Q: The target is a DUF4625 domain-containing protein from Sphingobacterium: MKCFFYSLLFIVLFNTPQFVFAQEAEDPSVHVVNEVQFDLKSIKTGGDTLVVDLFAISYEKDPREFRLNVFGTNLTDSDGVEHLFTSVQVGRVIVNISERQNYLNYLLNQDVPVAIQLKLTPTTDAIKKAKQVKLVFAAFEEEGKFVEARLNLGK

The starting minibinder has 69 residues: NDGPVRIVSLLEVQANMIKGFTRYIAEQEGRFRAAVAAGDTERAEFLMNEIAELKLSLAELIRAYKADQ

In silico complex, binder last:
Amino acid sequence: MKCFFYSLLFIVLFNTPQFVFAQEAEDPSVHVVNEVQFDLKSIKTGGDTLVVDLFAISYEKDPREFRLNVFGTNLTDSDGVEHLFTSVQVGRVIVNISERQNYLNYLLNQDVPVAIQLKLTPTTDAIKKAKQVKLVFAAFEEEGKFVEARLNLGK
Amino acid sequence: NDGPVRIVSLLEVQANMIKGFTRYIAEQEGRFRAAVAAGDTERAEFLMNEIAELKLSLAELIRAYKADQ
Repeated sequence: MKCFFYSLLFIVLFNTPQFVFAQEAEDPSVHVVNEVQFDLKSIKTGGDTLVVDLFAISYEKDPREFRLNVFGTNLTDSDGVEHLFTSVQVGRVIVNISERQNYLNYLLNQDVPVAIQLKLTPTTDAIKKAKQVKLVFAAFEEEGKFVEARLNLGK
Repeated sequence: NDGPVRIVSLLEVQANMIKGFTRYIAEQEGRFRAAVAAGDTERAEFLMNEIAELKLSLAELIRAYKADQ
């Protein structure tokens, strides 16, 4: 939608007394970027490792390449410091930071959830209280452009 | 759905990558010093080799960034 004032008009129209479908709030762990839905499932600490689990689900009708920028993908701790993940996994493909491989490529099929697991070792108290996870990936069919999916972790 | 959607240029991505990589190398250098102090020779040697490789990769990232400006 190119015009913000049309959105405001529609909001007024949806404020009827019989607005029954508004009784279900949108899941705050769901985020859609570049036709990819990201569902944050959990953030856990196991030993000295923080583990972020999420799903990626493509809305594209045809299979699309998901090209994750490993070095651009990070976690912001409670002090505002950005940290690289030491391991990134999409489906069965794993890239560890020691491999110095900037991109992870994975084919997403329409409506098929793909597990993403991001690991950070070692943790600190600030990392355990992280504010945000940022995923950076290539914009679909837009050369030289990238998108950021910023998943706010709440309190 | 609280997170902002942001389209970023290659140059901004490269700058952020360099910043993150530099921080990670500094962290690994600290771990190397700790391993040496602890007498953990095998871990110290592993970290020394990893740091050397990471620094080569960082130099490549910086070179690419400068070439794209």

Where do they meet?

A: Every structure and binding outcome here is a model's prediction, not a measurement. The binder's short strand pairs with a target strand at F146 and E148. Its first helix lies across target F146, F71, I97 and P122, and its second meets target F71 and R100.

Q: Where does the variant with E to K at position 50 stand relative to the starting design?

A: Far behind in predicted binding, so the start remains the parent, the design that mutations are made on. Binder E50, in the second helix, only grazes target S98, yet with lysine no reliable pose emerges. So slight a contact doesn't explain the loss.

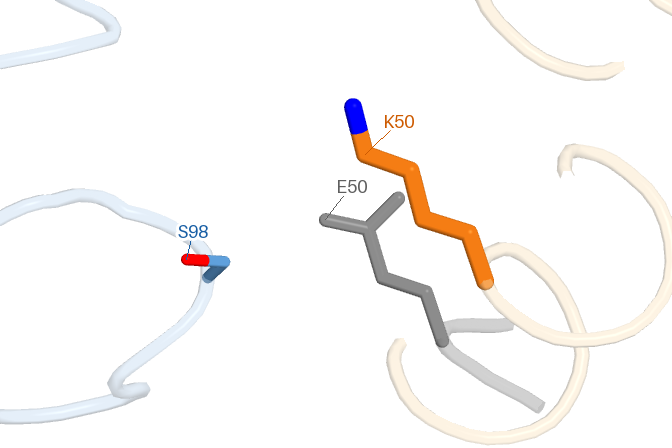
E to K at position 50 beside target S98, with the old side chain gray, the new one orange and target residues blue. Dashes in these pictures mark polar contacts in a single prediction; the discussion ignores those that don't recur across predictions.

Q: Is binding diminished by P to S at position 4?

A: No, it is predicted to be about the same, and the parent stays. This proline, in the binder's opening loop, has no steady contact, and serine merely brushes target H31, E148, A149 and R150.

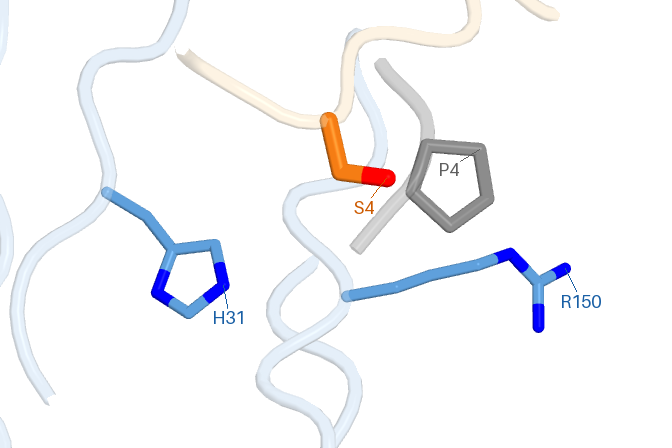
P to S at position 4, with target H31 and R150.

Q: How does N to Q at position 16 affect the bound state?

A: Its modelled stability is essentially unaltered, so N16 stays. Both amides reach from the first helix only to the edge of target K134, and the extra length seems to add nothing.

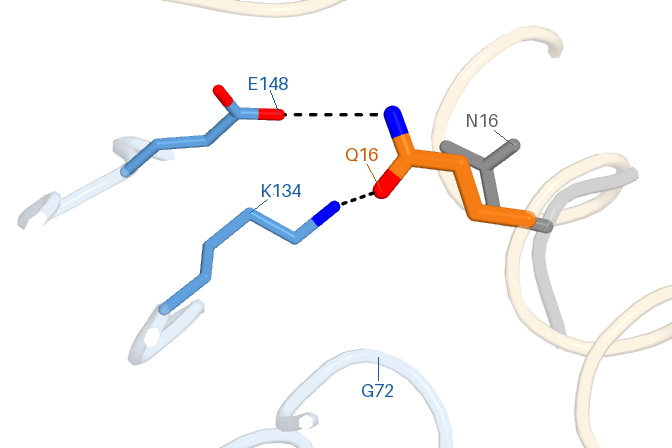
N to Q at position 16, with target G72, K134 and E148.

Q: Does the variant with L to R at position 10 bind less well than the parent?

A: Yes, far less well by prediction, and it is dropped. Binder L10, early in the first helix, rests against target F146, whereas the arginine variant cannot be placed with confidence. A charged group probably makes a poor substitute in that hydrophobic contact.

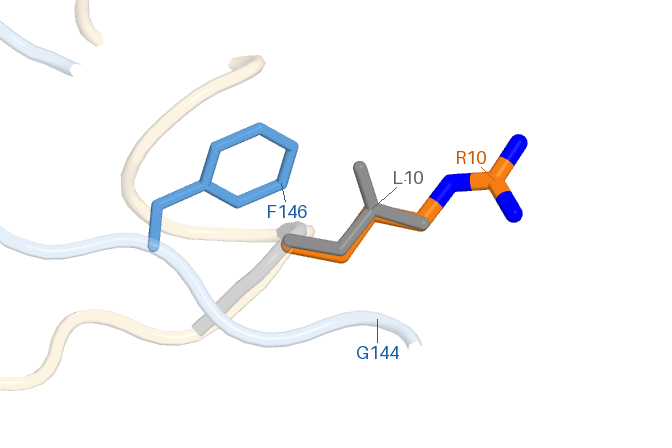
L to R at position 10, with target G144 and F146.

Q: Would V to H at position 13 hurt how the binder sticks?

A: No, it is predicted to help greatly, and this becomes the parent. Valine in the first helix touches target F146. Histidine keeps that contact and also lies against target N69, hydrogen bonding to it, so a ring with polar atoms appears to suit this mixed surface. Elsewhere, binder P4 gains a backbone hydrogen bond with target R150, binder I7 meets target V147, and binder N16 hydrogen bonds to target E148.

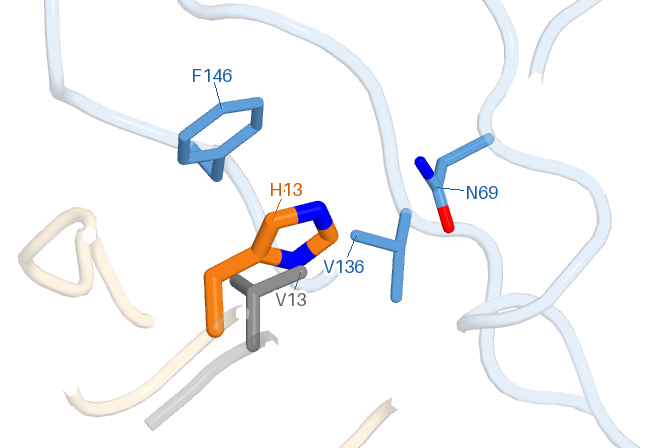
V to H at position 13, with target N69, V136 and F146.

Q: Where does a variant with R to L at position 6 and S to T at position 9 stand?

A: Far behind the parent in computed binding, with no trustworthy pose, so neither is kept. In the binder's strand, R6 pairs with the backbone of target E148 and forms a salt bridge to its side chain, while S9 only skims target G144, K145 and F146. Losing the bridge is a plausible cause, but the two mutations aren't separated.

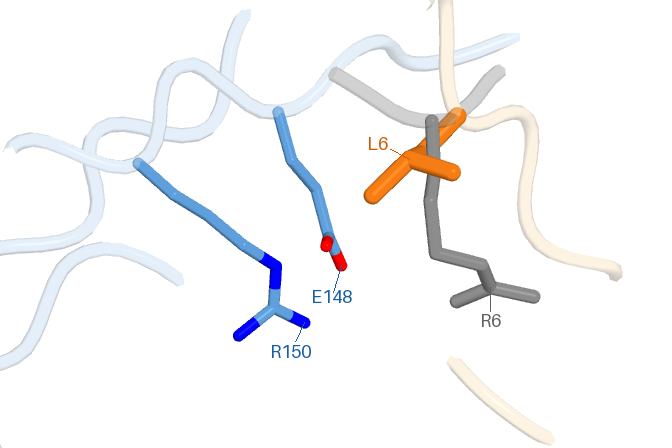
R to L at position 6, with target E148 and R150.

Q: Is binding diminished by V to N at position 8?

A: Yes, predicted binding falls sharply, and valine stays. Binder V8 makes a backbone hydrogen bond with target F146 and nestles against F146 and E148. Asparagine yields no dependable pose, perhaps because it is polar and less suited to a strand.

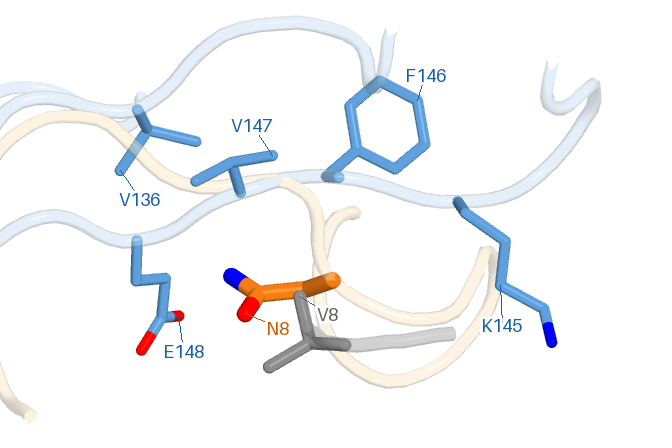
V to N at position 8, laid onto the parent's pose, with target V136 and K145 through E148.

Q: What does E to K at position 53 do to the bound state?

A: It is stabilised in the model, making this the new parent. Binder E53, in the second helix, touches target R100 and forms a salt bridge with it. Lysine still touches R100 but brings two positive charges together, so the contacts don't account for the gain.

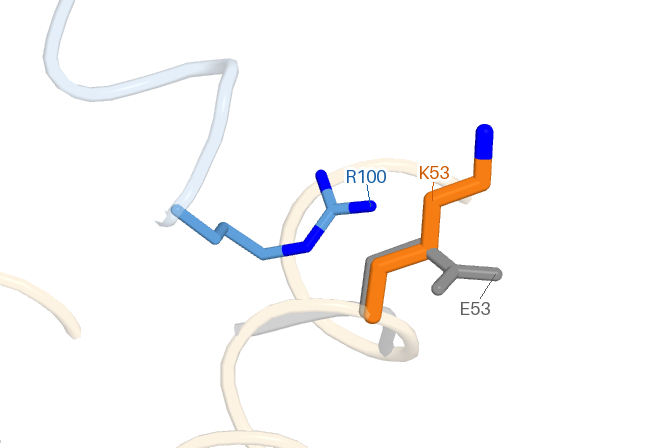
E to K at position 53, with target R100.

Q: Does the variant with N to E at position 1 bind less well?

A: No, it is expected to bind about as well, and the parent is unchanged. The binder's terminal asparagine hardly reaches target R150, and glutamate finds no lasting partner.

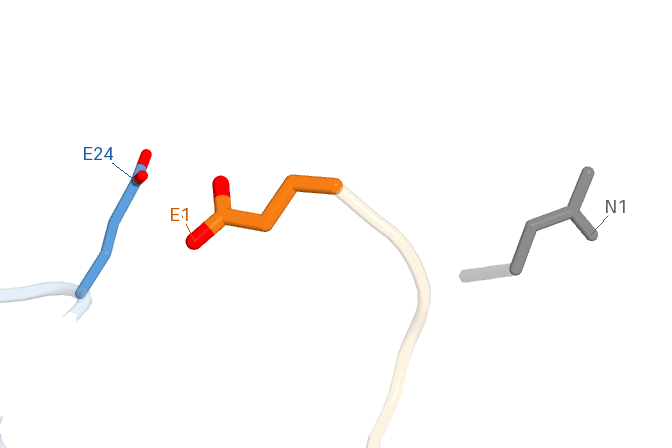
N to E at position 1, with the old binder laid onto the new pose and target E24 shown.

Q: Would V to K at position 8 with Y to W at position 24 hurt?

A: Yes, it's predicted to hurt badly, and both are discarded. In the parent, V8 sits against target F146 and E148, and Y24 in the first helix covers target L84 and I97. The variant has no convincing pose. Losing valine may be enough, as the asparagine variant suggests, but tryptophan's share is unknown.

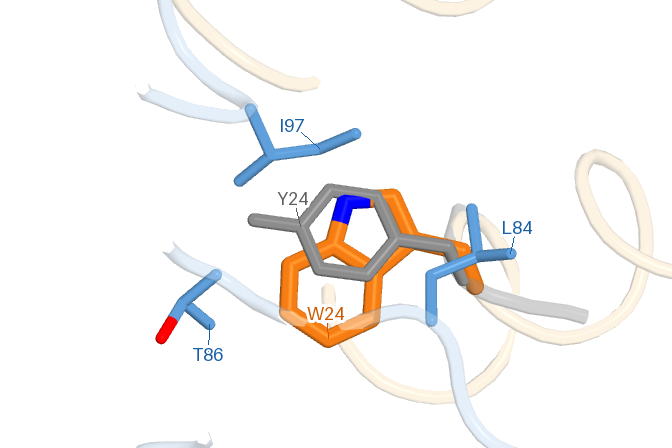
Y to W at position 24, laid onto the parent's pose, with target L84, T86 and I97.

Q: Where do G to W at position 20 and L to W at position 54 leave the binder?

A: Behind the parent in predicted binding, so neither carries forward. Binder G20, in the first helix, scarcely meets target L84, while tryptophan contacts G72, E82 and L84 and hydrogen bonds to E82. In the second helix, L54 touches target R100, and tryptophan adds F71 and I97. Binder E50 gains a salt bridge to target R100, but binder L61 loses target F71. The bulky rings may disturb how the helices sit despite the added contact.

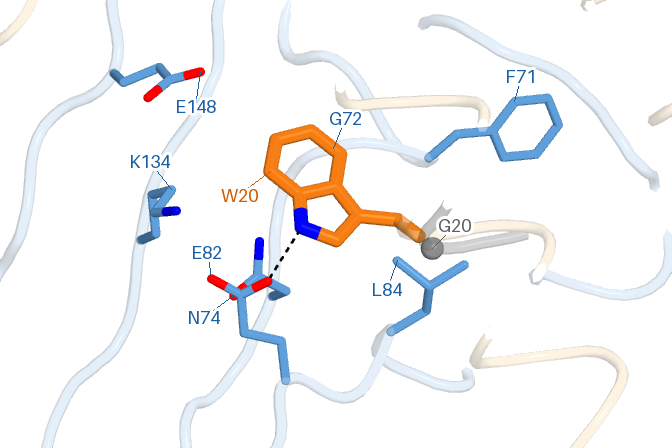
G to W at position 20, with target residues including G72, E82 and L84.

Q: Is binding diminished by G to S at position 20 with F to L at position 21?

A: No, it is enhanced in the prediction, and both enter the parent. Serine settles against target L84, which glycine hardly reaches, and leucine keeps phenylalanine's contact with target F71. Binder M17 gains target N69, binder L54 gains target I97, and binder K53 moves from target R100 to S98, although binder E27 loses a hydrogen bond to target H83. The helices may fit more snugly, but neither mutation can be credited alone.

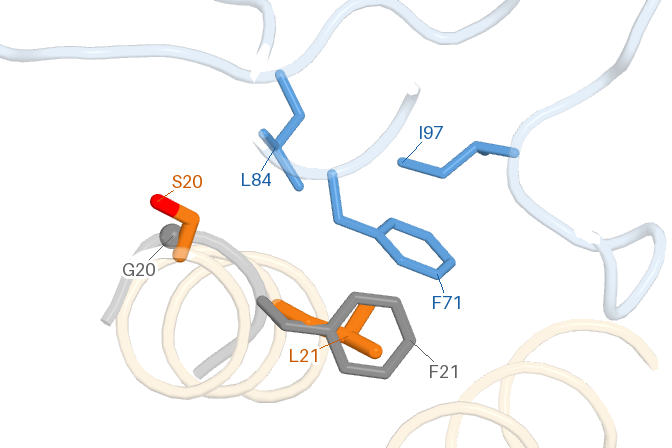
G to S at position 20 and F to L at position 21, with target F71, L84 and I97.

Q: How would you characterise the impact of L to D at position 21 with R to H at position 23?

A: The modelled bound state is strongly destabilised, with no reliable pose, and the parent stands. Binder L21 leans on target F71, whereas R23 only brushes target V81 and E82. A carboxylate facing the aromatic ring seems the likelier problem, though it isn't isolated.

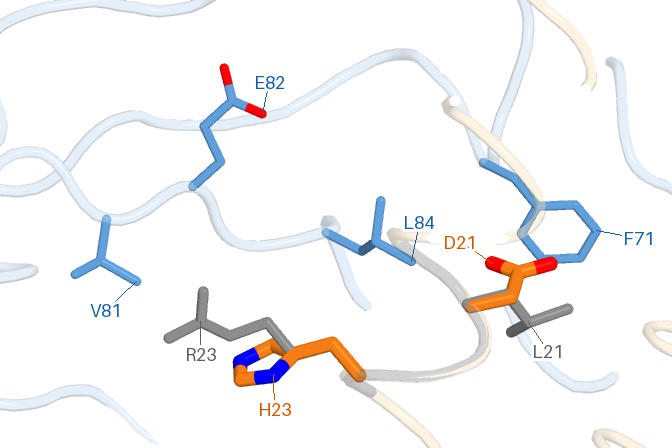
L to D at position 21 and R to H at position 23, laid onto the parent's pose, with target F71, V81, E82 and L84.

Q: Does the variant with V to A at position 8 bind less well?

A: Yes, far less well in the model, so it is set aside. Alanine retains the backbone bond to target F146 but loses valine's packing against F146 and E148. Binder R6 gains packing against target E148, while binder I7 and M17 lose target V147 and N69, respectively. Backbone pairing apparently needs a side chain that fills this space.

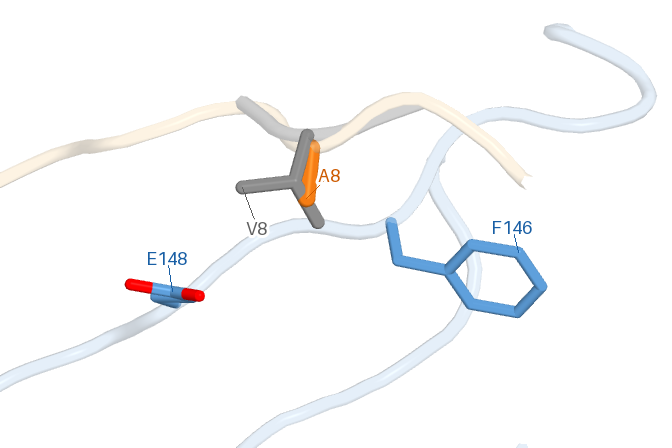
V to A at position 8, with target F146 and E148.

Q: Would R to K at position 6 with H to W at position 13 hurt?

A: Yes, severely, by prediction, and neither is kept. Lysine loses both the salt bridge and the backbone bond to target E148 while staying near the positive R150. Tryptophan contacts target G72, V136, F146 and E148 but gives up histidine's hold on N69. Binder V8 loses its packing too, and binder M17 leaves target N69. Either mutation could contribute.

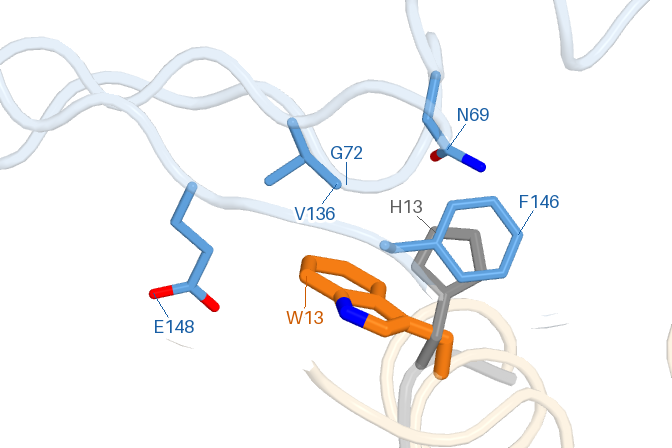
H to W at position 13, with target N69, G72, V136, F146 and E148.

Q: Where does the variant with V to E at position 8 and L to M at position 21 stand?

A: Far behind in computed binding, leaving the parent in place. Methionine touches target F71 as leucine does. Glutamate keeps the backbone bond to target F146 but loses valine's packing and puts a negative charge beside target E148. Binder P4 and R6 lose their backbone pairing, despite new contacts such as a salt bridge from R6 to target D27. That points toward glutamate without proving it.

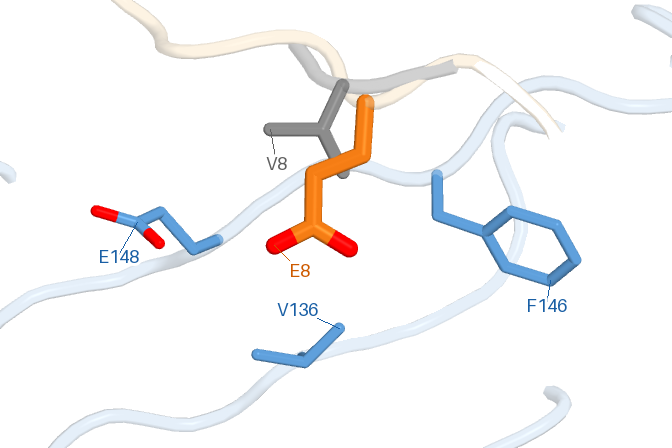
V to E at position 8, with target V136, F146 and E148.

Q: Is binding diminished by H to W at position 13 alone?

A: Yes, it is predicted to be greatly diminished, so histidine stays. Tryptophan touches target N69, V136 and F146 but lacks the hydrogen bond to N69. The binder's strand region also loosens: P4 loses its backbone bond to target R150, and I7 and V8 lose packing against target V147 and F146. The larger ring may crowd the strand out of position.

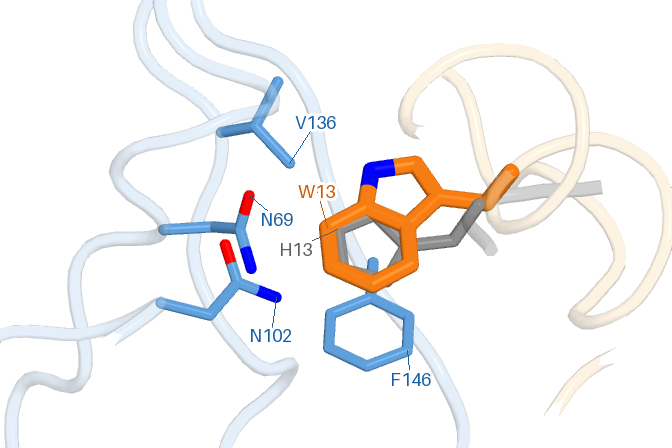
H to W at position 13, with target N69, N102, V136 and F146.

Q: How do R to Y at position 31 and E to D at position 60 affect the bound state?

A: It is predicted to be stabilised, and both are carried forward. Tyrosine in the first helix rests on target P122, as arginine does, and aspartate in the second preserves glutamate's salt bridge to target R100. Binder E27 regains its hydrogen bond to target H83, while binder M17 loses target N69. Such similar contacts leave the source of the gain unclear.

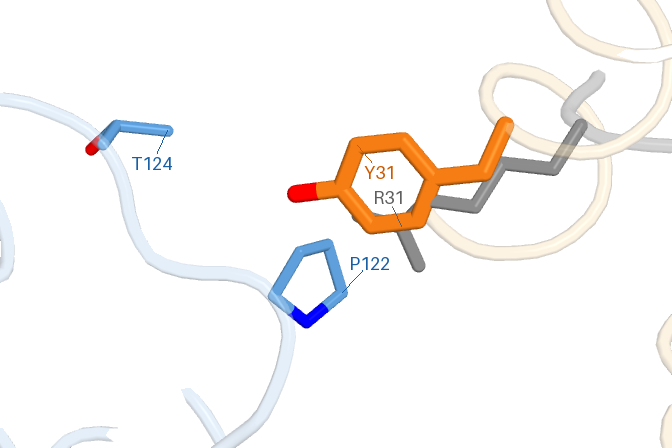
R to Y at position 31, with target P122 and T124.

Q: Does the variant with S to Q at position 57 and L to Q at position 61 bind less well?

A: Yes, less well by prediction, and it is not adopted. Both original residues press on target F71 from the second helix. Binder Q57 keeps that contact and hydrogen bonds to target N102 and the backbone of R100 and Q101, while Q61 leaves F71 to bond with N102. Binder H13 and M17 gain contacts, but N16 and E27 lose their hydrogen bonds to target E148 and H83. The new bonds apparently don't repay those losses and the reduced cover on F71.

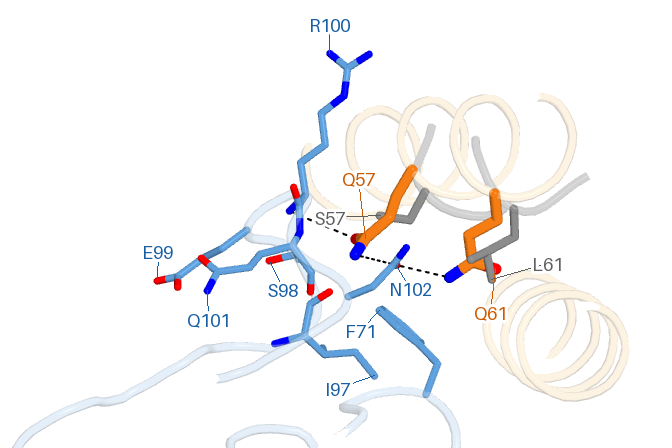
S to Q at position 57 and L to Q at position 61, with target F71 and I97 through N102.

Q: Which design is best overall?

A: The one combining H13, S20, L21, Y31, K53 and D60, predicted to bind far better than the start, with a confidently modelled interface: NDGPVRIVSLLEHQANMIKSLTRYIAEQEGYFRAAVAAGDTERAEFLMNEIAKLKLSLADLIRAYKADQ

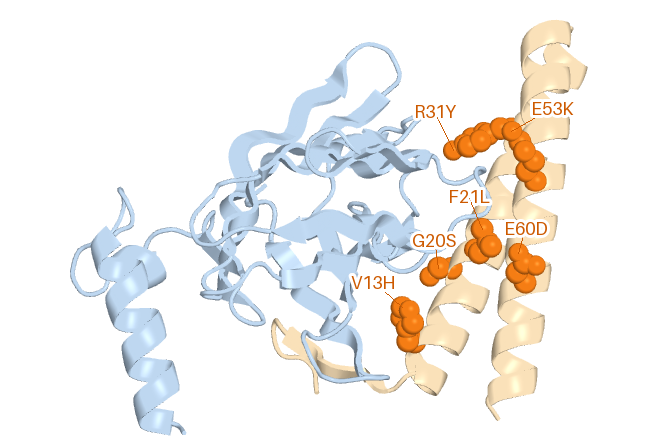
The whole final complex, with the target pale blue, the binder pale orange and side chains that differ from the start as orange spheres.

Q: What does this target want from a binder?

A: The predictions favor a paired strand and close packing around target F146. On the binder, that means valine at position 8, leucine at 10, arginine at 6 to bridge to target E148, and histidine at 13 to bond with target N69.

Along the helices, they favor hydrophobic cover for target F71, L84 and I97 from binder M17, L21, Y24, L54 and L61, with small serines at 20 and 57. Binder Y31 meets target P122 and binder D60 pairs with target R100, though these two, like S20 and L21, are supported only as a pair. Glutamate at 50 and lysine at 53 are preferred for reasons the contacts leave open.

They disfavor a smaller or polar residue at binder position 8, arginine at 10 and tryptophan at 13. Paired mutations also caution against a charge at 21, tryptophans at 20 and 54, and trading hydrophobic cover on target F71 for extra hydrogen bonds.